# Side-chain swaps in a minibinder against a Fusarium oxysporum protein

The target is an AB hydrolase-1 domain-containing protein from Fusarium oxysporum.

Target sequence: MDLSKLTKKTLEVSRGFNYTYYTSPSQGSKPTLILIHGWPDTAKLWAGLINDYLVPHGYGVVALDCLGYGGTSKPTNLKAYAWNHMTADAIKILDAEKLSTVISVGHDWGSAMC

Starting minibinder: PPDGNFLIVQRLDKDGNPLGFGVRIPYDTSLDAALEGLRRLLPYFADPDAKASDVENDPEIQRRLRALQ

In silico complex, binder last:
Amino acid sequence: MDLSKLTKKTLEVSRGFNYTYYTSPSQGSKPTLILIHGWPDTAKLWAGLINDYLVPHGYGVVALDCLGYGGTSKPTNLKAYAWNHMTADAIKILDAEKLSTVISVGHDWGSAMC
Amino acid sequence: PPDGNFLIVQRLDKDGNPLGFGVRIPYDTSLDAALEGLRRLLPYFADPDAKASDVENDPEIQRRLRALQ
Repeated sequence: MDLSKLTKKTLEVSRGFNYTYYTSPSQGSKPTLILIHGWPDTAKLWAGLINDYLVPHGYGVVALDCLGYGGTSKPTNLKAYAWNHMTADAIKILDAEKLSTVISVGHDWGSAMC
Repeated sequence: PPDGNFLIVQRLDKDGNPLGFGVRIPYDTSLDAALEGLRRLLPYFADPDAKASDVENDPEIQRRLRALQ
């Protein structure tokens, strides 16, 4: 299973890093989920959930490749990975997608960003 | 890897602040089983009137959560 049915996007956040994420719009009044993977995964962790449930039931999706993973920037400075900075990056992605209220789902390290 | 395997589900506003309740889904060995439990929870998070007691009183959710441990 993969994310090929989602729209792959990139966004340069204000800290200068480029995030890769995968989106699908919500249908009707369904909410959008932001999916935040953990170590050592990528957004592909969620592929089964997205393809078999979320999209068919009309939920919106924003699945991140977190900083340091997948198609997102991989800085070597450990201070880049402070939770508050990465949370702010995720909010910028939500702003770019014009989303407000979302359901966040975090796995492993990703749960700390929730 | 961090201690224990779990999913966190939480509705957030645009600034990242929590709205309503959140759920922690601990699991032992099967992420796929935990994700199936998550699917059962999503209608509660999609319903702005849902309360934590509604989730606590849903016997199917509670059975699935127990099975993940």

Nothing here is assayed; every structure and every effect on binding is a model's prediction.

## The binder's first strand and nearby loops

The first design makes two swaps in the binder, Leu12Tyr in the first strand and Lys14Met in the following loop, and predicted binding is weaker. Both positions keep their backbone hydrogen bonds, to target Val102 and Ser100 respectively. Tyr12 lies against target Ser104 as the leucine does, and also reaches target Cys114, hydrogen bonding to its backbone. These added contacts do not explain the decline, and the starting sequence remains the working design.

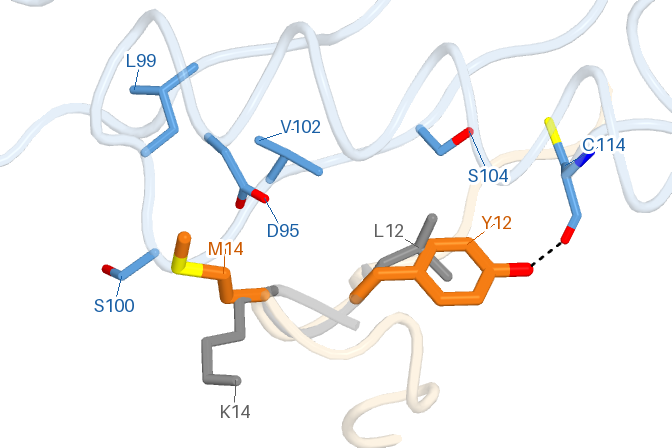
Leu12Tyr and Lys14Met near target Ser100, Val102, Ser104 and Cys114, with old side chains in gray, new ones in orange and target residues in blue. Dashes in these pictures mark polar contacts in a single prediction; the discussion ignores those that don't recur across predictions.

Pro1Asp, at the binder's N-terminus, leaves predicted binding about the same. The proline only grazes target Trp39, while the aspartate brings a negative charge close to target Asp108. Like charges repel, but a mobile chain end may accommodate this at little cost. The swap is not kept.

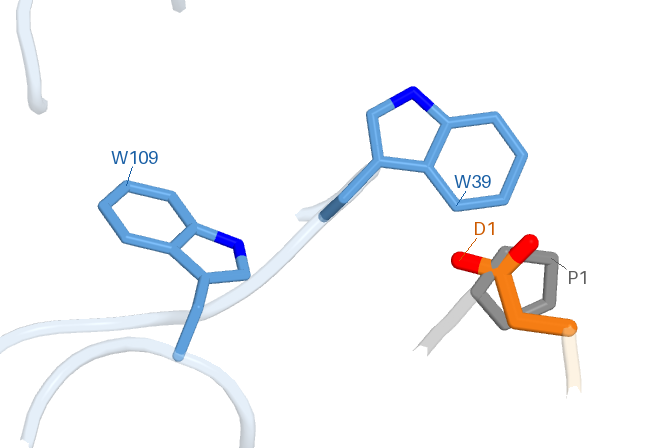
Pro1Asp with target Trp39 and Trp109.

With Val9Ile in the strand and Leu19Tyr in a loop, the predicted effect is neutral. The larger isoleucine rests against the hydrophobic target residues Ile103 and Val105, which the valine scarcely reaches. Tyr19, like the leucine, only brushes target Thr101, and binder Arg11 loses its packing against that threonine. The gain and the loss may offset each other, and the working design is unchanged.

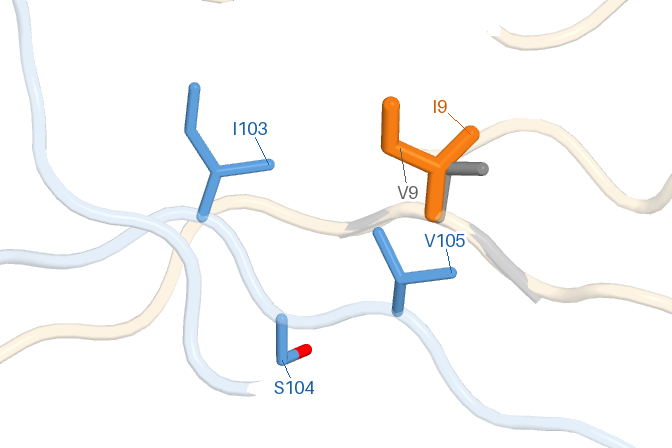
Val9Ile beside target Ile103, Ser104 and Val105.

## The first helix, the strand and the outlying loops

Leu38Gln and Leu42Phe, both in the binder's first helix, make predicted binding far weaker. In the working design, Leu38 meets target Val105, and Leu42 sits against target Leu33 and Tyr53. The altered binder cannot be placed reliably on the target, so its contacts are unknown. A polar amide at 38 or a bulky ring at 42 could each disturb this hydrophobic patch, and both swaps are dropped.

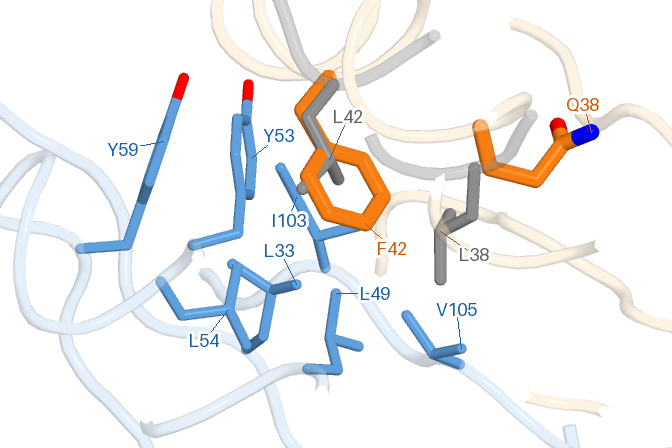
Leu38Gln and Leu42Phe among target Leu33, Leu49, Tyr53, Ile103 and Val105.

Pro1Gly returns to the N-terminus, and its predicted effect is positive. The proline's faint contact with target Trp39 disappears, and the glycine forms no lasting contact in this model. Direct interactions therefore do not account for the gain, although a more flexible terminus may let the nearby strand settle more easily. Gly1 enters the working design.

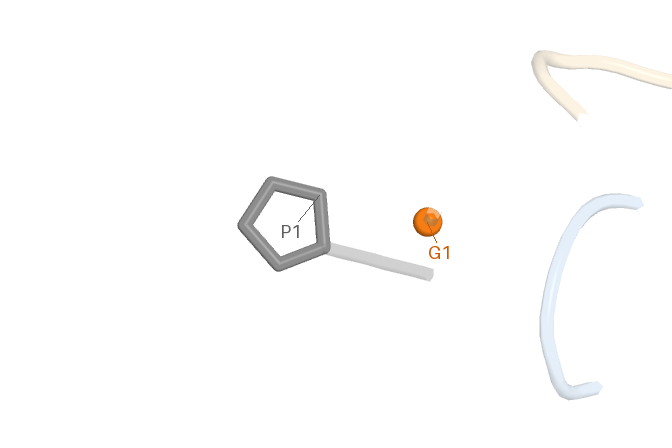
Pro1Gly, with the earlier binder superimposed on the new pose.

Pairing Arg11Asn in the strand with Leu42Pro in the helix has a large negative predicted effect. Beforehand, Arg11 lies against target Thr101, and Leu42 contacts target Leu33, Tyr53 and Tyr59; afterward, no dependable arrangement of the complex emerges. Proline lacks the backbone NH needed for helical hydrogen bonding, which makes it a plausible cause, but the shorter side chain at 11 may also contribute. Neither swap is carried forward.

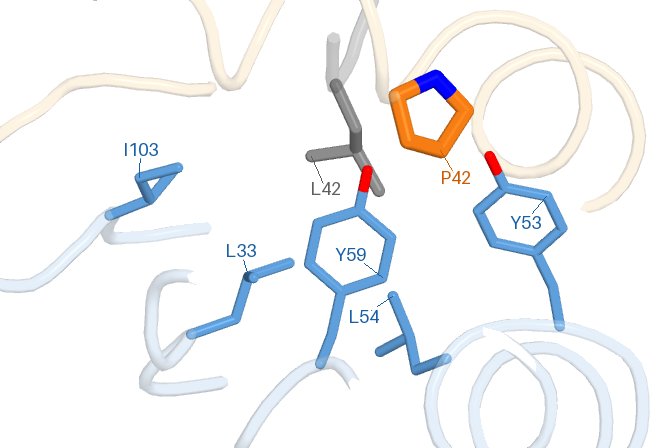
Leu42Pro with target Leu33, Tyr53, Leu54, Tyr59 and Ile103.

Predicted binding is weaker when Leu12Tyr is combined with the loop swap Asp15Ser. Tyr12 keeps the leucine's contacts and again adds packing and a hydrogen bond with target Cys114, while position 15 remains only marginally in touch with target Ile91. Elsewhere, binder Val9 gains contact with target Val105, and binder Gln10 loses a hydrogen bond to target Ser104. Both designs containing Tyr12 fall behind, which suggests that the ring fits less well than leucine, though it is never tested alone. The pair is set aside.

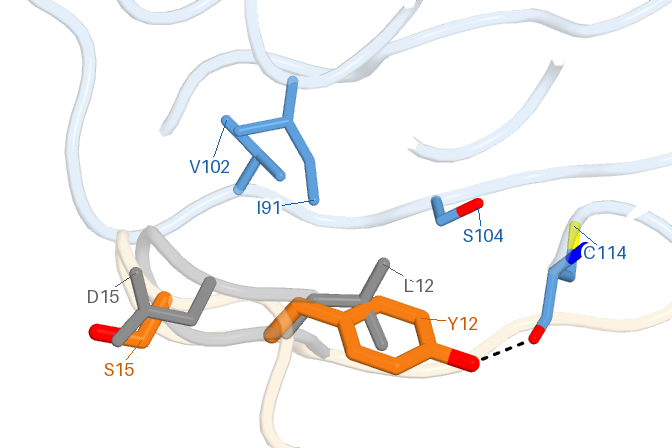
Leu12Tyr and Asp15Ser near target Ile91, Val102, Ser104 and Cys114.

Leu42Lys, as a single swap, makes predicted binding much weaker. The leucine nestles among target Leu33, Tyr53 and Tyr59, whereas the lysine design has no trustworthy placement. Burying a charge among these aliphatic and aromatic side chains is probably costly, and Leu42 stays. This design isolates the position and, with the phenylalanine and proline designs, suggests a need for a hydrophobic, helix-compatible residue of about leucine's size.

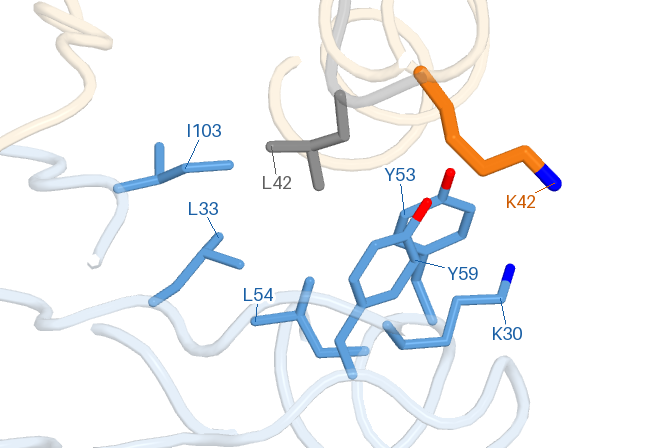
Leu42Lys with target Lys30, Leu33, Tyr53 and Tyr59.

Two loop swaps, Asp28Arg and Asp47Asn, together give stronger predicted binding. Neither position holds a persistent contact with the target before or after, so the contacts offer no explanation. The swaps remove two negative charges and add a positive one, which might improve long-range electrostatics or the binder's own fold. Both join the working design, with their separate contributions unknown.

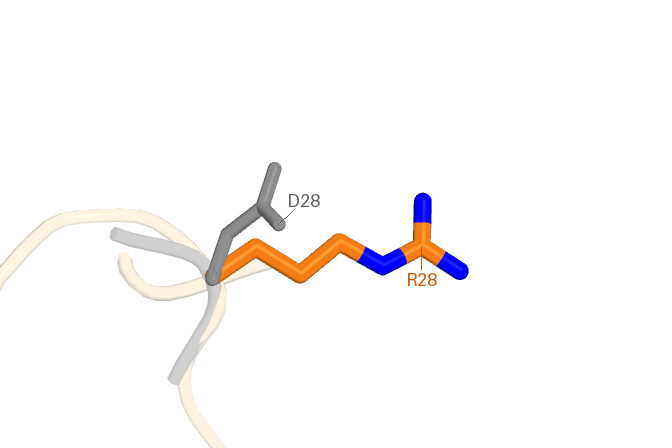
Asp28Arg in a loop of the binder.

## The middle of the strand and the helices

Ile8Glu, in the first strand, has essentially no predicted effect. The glutamate preserves both the backbone pairing with target Gly106 and the packing against target Ser111. Such tolerance of a charge suggests that this position is partly exposed and contributes mainly through its backbone. The working design keeps Ile8.

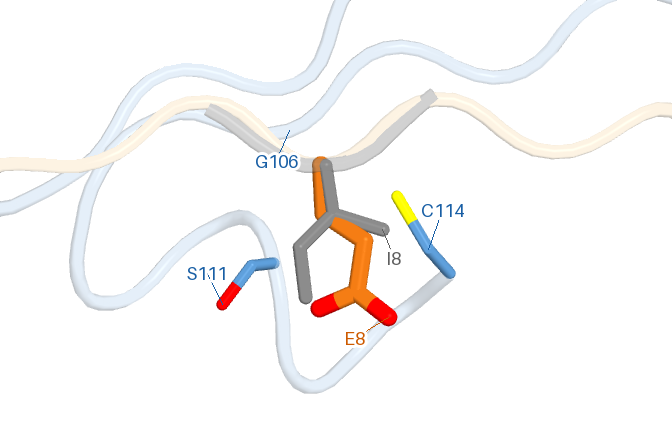
Ile8Glu beside target Gly106, Ser111 and Cys114.

For Leu7Phe in the strand with Phe45Tyr in the first helix, the predicted effect is strongly negative. Position 7 still lies against target Trp46 and His107, and position 45 against target Ile103, but the backbone hydrogen bond from binder Arg39 to target Tyr53 is lost. So small a change in contacts does not explain so large a decline. The ring at 7 may crowd its site, or the hydroxyl at 45 may suit its nonpolar neighbor poorly. Neither is retained.

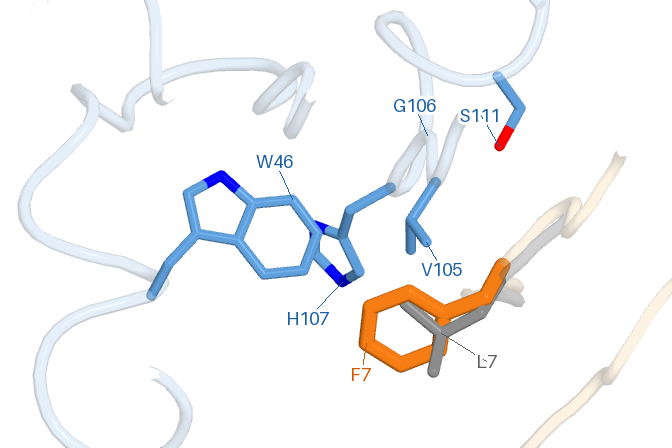
Leu7Phe with target Trp46, Val105, Gly106, His107 and Ser111.

Gly37Ala in the first helix and Pro59Glu in the third make predicted binding stronger. Neither the old nor the new residues engage the target consistently. Alanine and glutamate generally favor helices more than glycine and proline do, so the pair may act by steadying the binder's fold. Both swaps are carried forward.

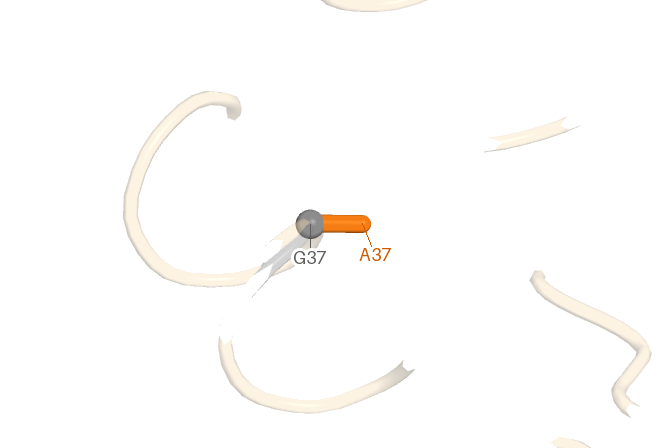
Gly37Ala in the binder's first helix.

Predicted binding holds level with Pro43Lys in the first helix. Either residue only skims target Tyr59. The neighboring binder Leu42 picks up packing against that tyrosine, while binder Arg39 loses its backbone hydrogen bond to target Tyr53. These changes may cancel, and removing a helical proline evidently does not guarantee a gain. The swap is not adopted.

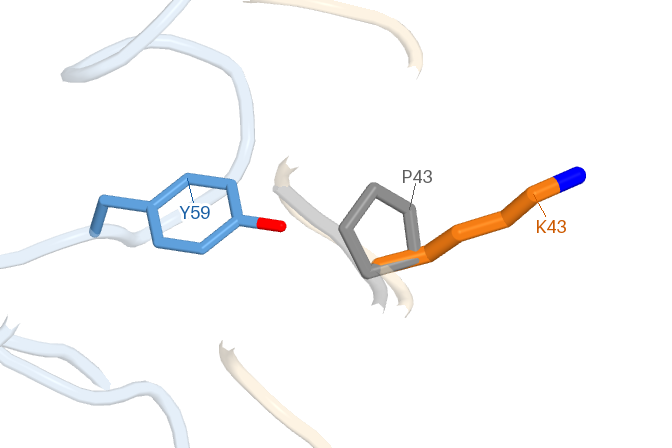
Pro43Lys next to target Tyr59.

## The strand pairing and its flanking loops

The loop swap Leu19Gly has a negative predicted effect. The leucine's light touch on target Thr101 disappears, which seems too little to explain the result. Tyrosine is tolerated here alongside Val9Ile, so a sizable side chain may help organize a loop that glycine leaves too flexible. Leu19 remains in the working design.

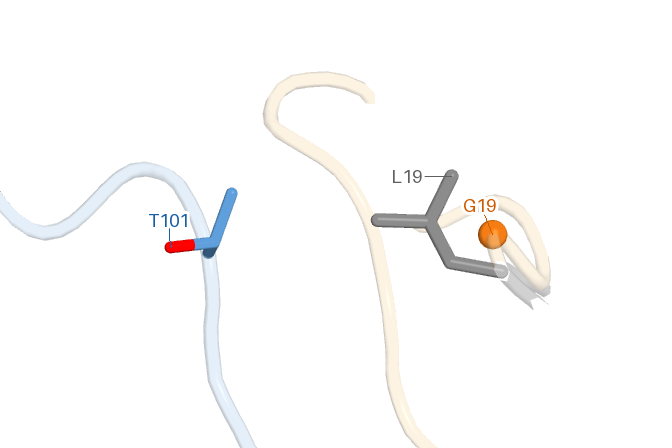
Leu19Gly near target Thr101.

With Leu7Arg and Ile8Val, adjacent in the first strand, predicted binding is far weaker. Position 7 leaves target Trp46 and His107, position 8 leaves target Gly106 and Ser111, and the binder shifts. Binder Phe6 and Gln10 lose their backbone pairing with target Asp108 and Ser104. Instead, binder Leu19 pairs with target Val102, and binder Phe21 and Val23 with target Ser104. A long, charged residue in the leucine's site could drive this rearrangement, although the two swaps are not separated here. Both are discarded.

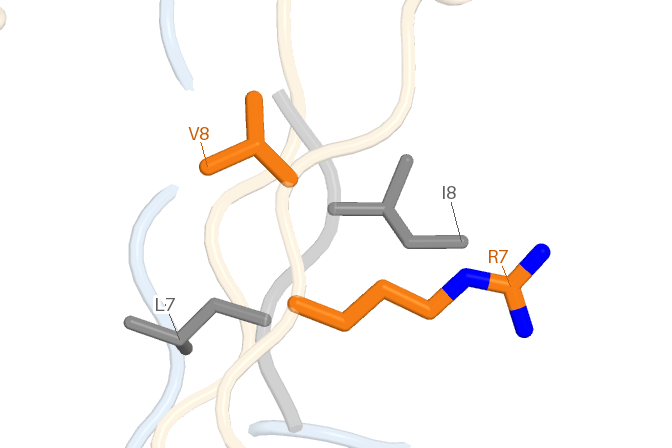
Leu7Arg and Ile8Val, with the earlier binder superimposed on the new pose.

Leu7Ser alone has a large negative predicted effect. The small, polar serine does not maintain the contacts with target Trp46 and His107, and the binder again moves. Binder Phe6 and Ile8 lose their backbone bonds to target Asp108 and Gly106, while binder Arg11 and Leu19 form new hydrogen bonds around target Val102. Leucine's packing against the two aromatic side chains thus appears to hold the strand in place, and Leu7 is kept.

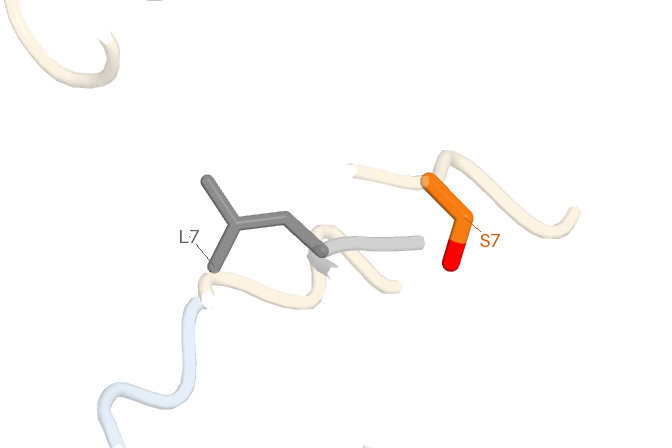
Leu7Ser, with the earlier binder overlaid on the new pose.

Gly1Ser at the N-terminus and Leu65Ile in the third helix leave predicted binding essentially unchanged. In these models both glycine and serine make glancing contact with target Asp108, and neither residue at 65 engages the target. Binder Val9 gains packing against target Val105 without evident benefit. Both swaps are conservative and peripheral, which may explain the tolerance, and neither is taken up.

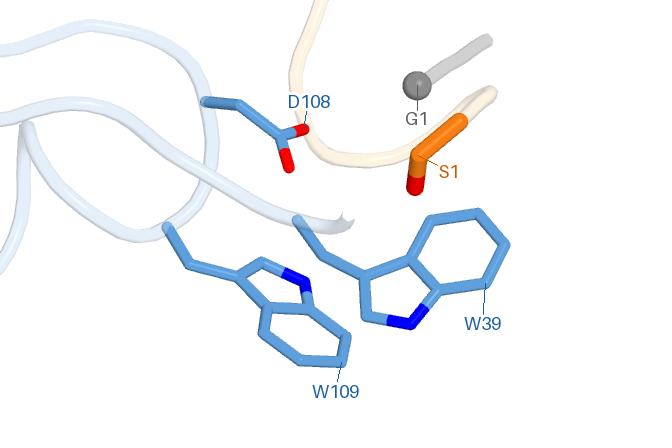
Gly1Ser with target Trp39, Asp108 and Trp109.

## The interface as a whole

The best design carries Pro1Gly, Asp28Arg, Gly37Ala, Asp47Asn and Pro59Glu. Its predicted binding is far stronger than that of the starting minibinder, and its interface is modelled with confidence.

Best design: GPDGNFLIVQRLDKDGNPLGFGVRIPYRTSLDAALEALRRLLPYFANPDAKASDVENDEEIQRRLRALQ

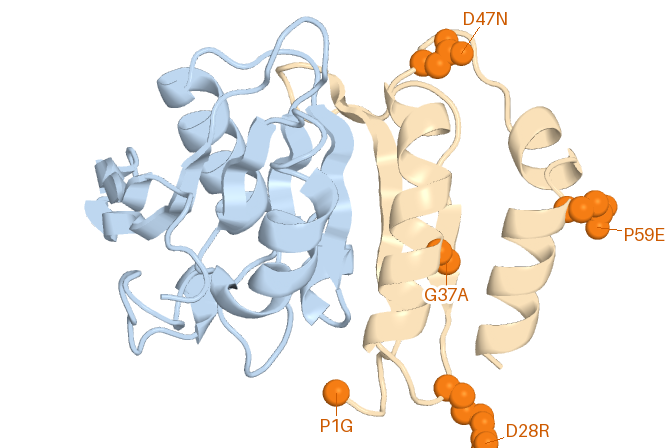
The whole complex, with the target in pale blue, the binder in pale orange and side chains that differ from the start as orange spheres.

The predictions favor a binder that lays a strand along the target's own, with binder Phe6, Ile8, Gln10, Leu12 and Lys14 pairing through the backbone with target Asp108, Gly106, Ser104, Val102 and Ser100. Position 8 accepts isoleucine or glutamate, whereas leucine appears preferable to tyrosine at 12. Beside the strand, the first helix supplies a hydrophobic face, with binder Leu31, Leu35, Leu38, Phe45 and Ala46 covering target Leu45, Trp46, Val105, Ile103 and Pro31. Binder Tyr27 and Arg39 add hydrogen bonds to target His107 and Tyr53.

The clearest preferences are for leucine at binder position 7, against target Trp46 and His107, and at 42, against target Leu33 and Tyr53. The predictions disfavor polar or charged residues at these sites, and glycine at 19. Phenylalanine at 7 or 42, proline at 42, glutamine at 38 and tyrosine at 45 are also suspect, though each appears only in a paired swap. All predicted gains come from positions with little or no target contact, so the favored approach is to preserve the paired strand and hydrophobic face while adjusting the terminus, loop charge and helix propensity around them.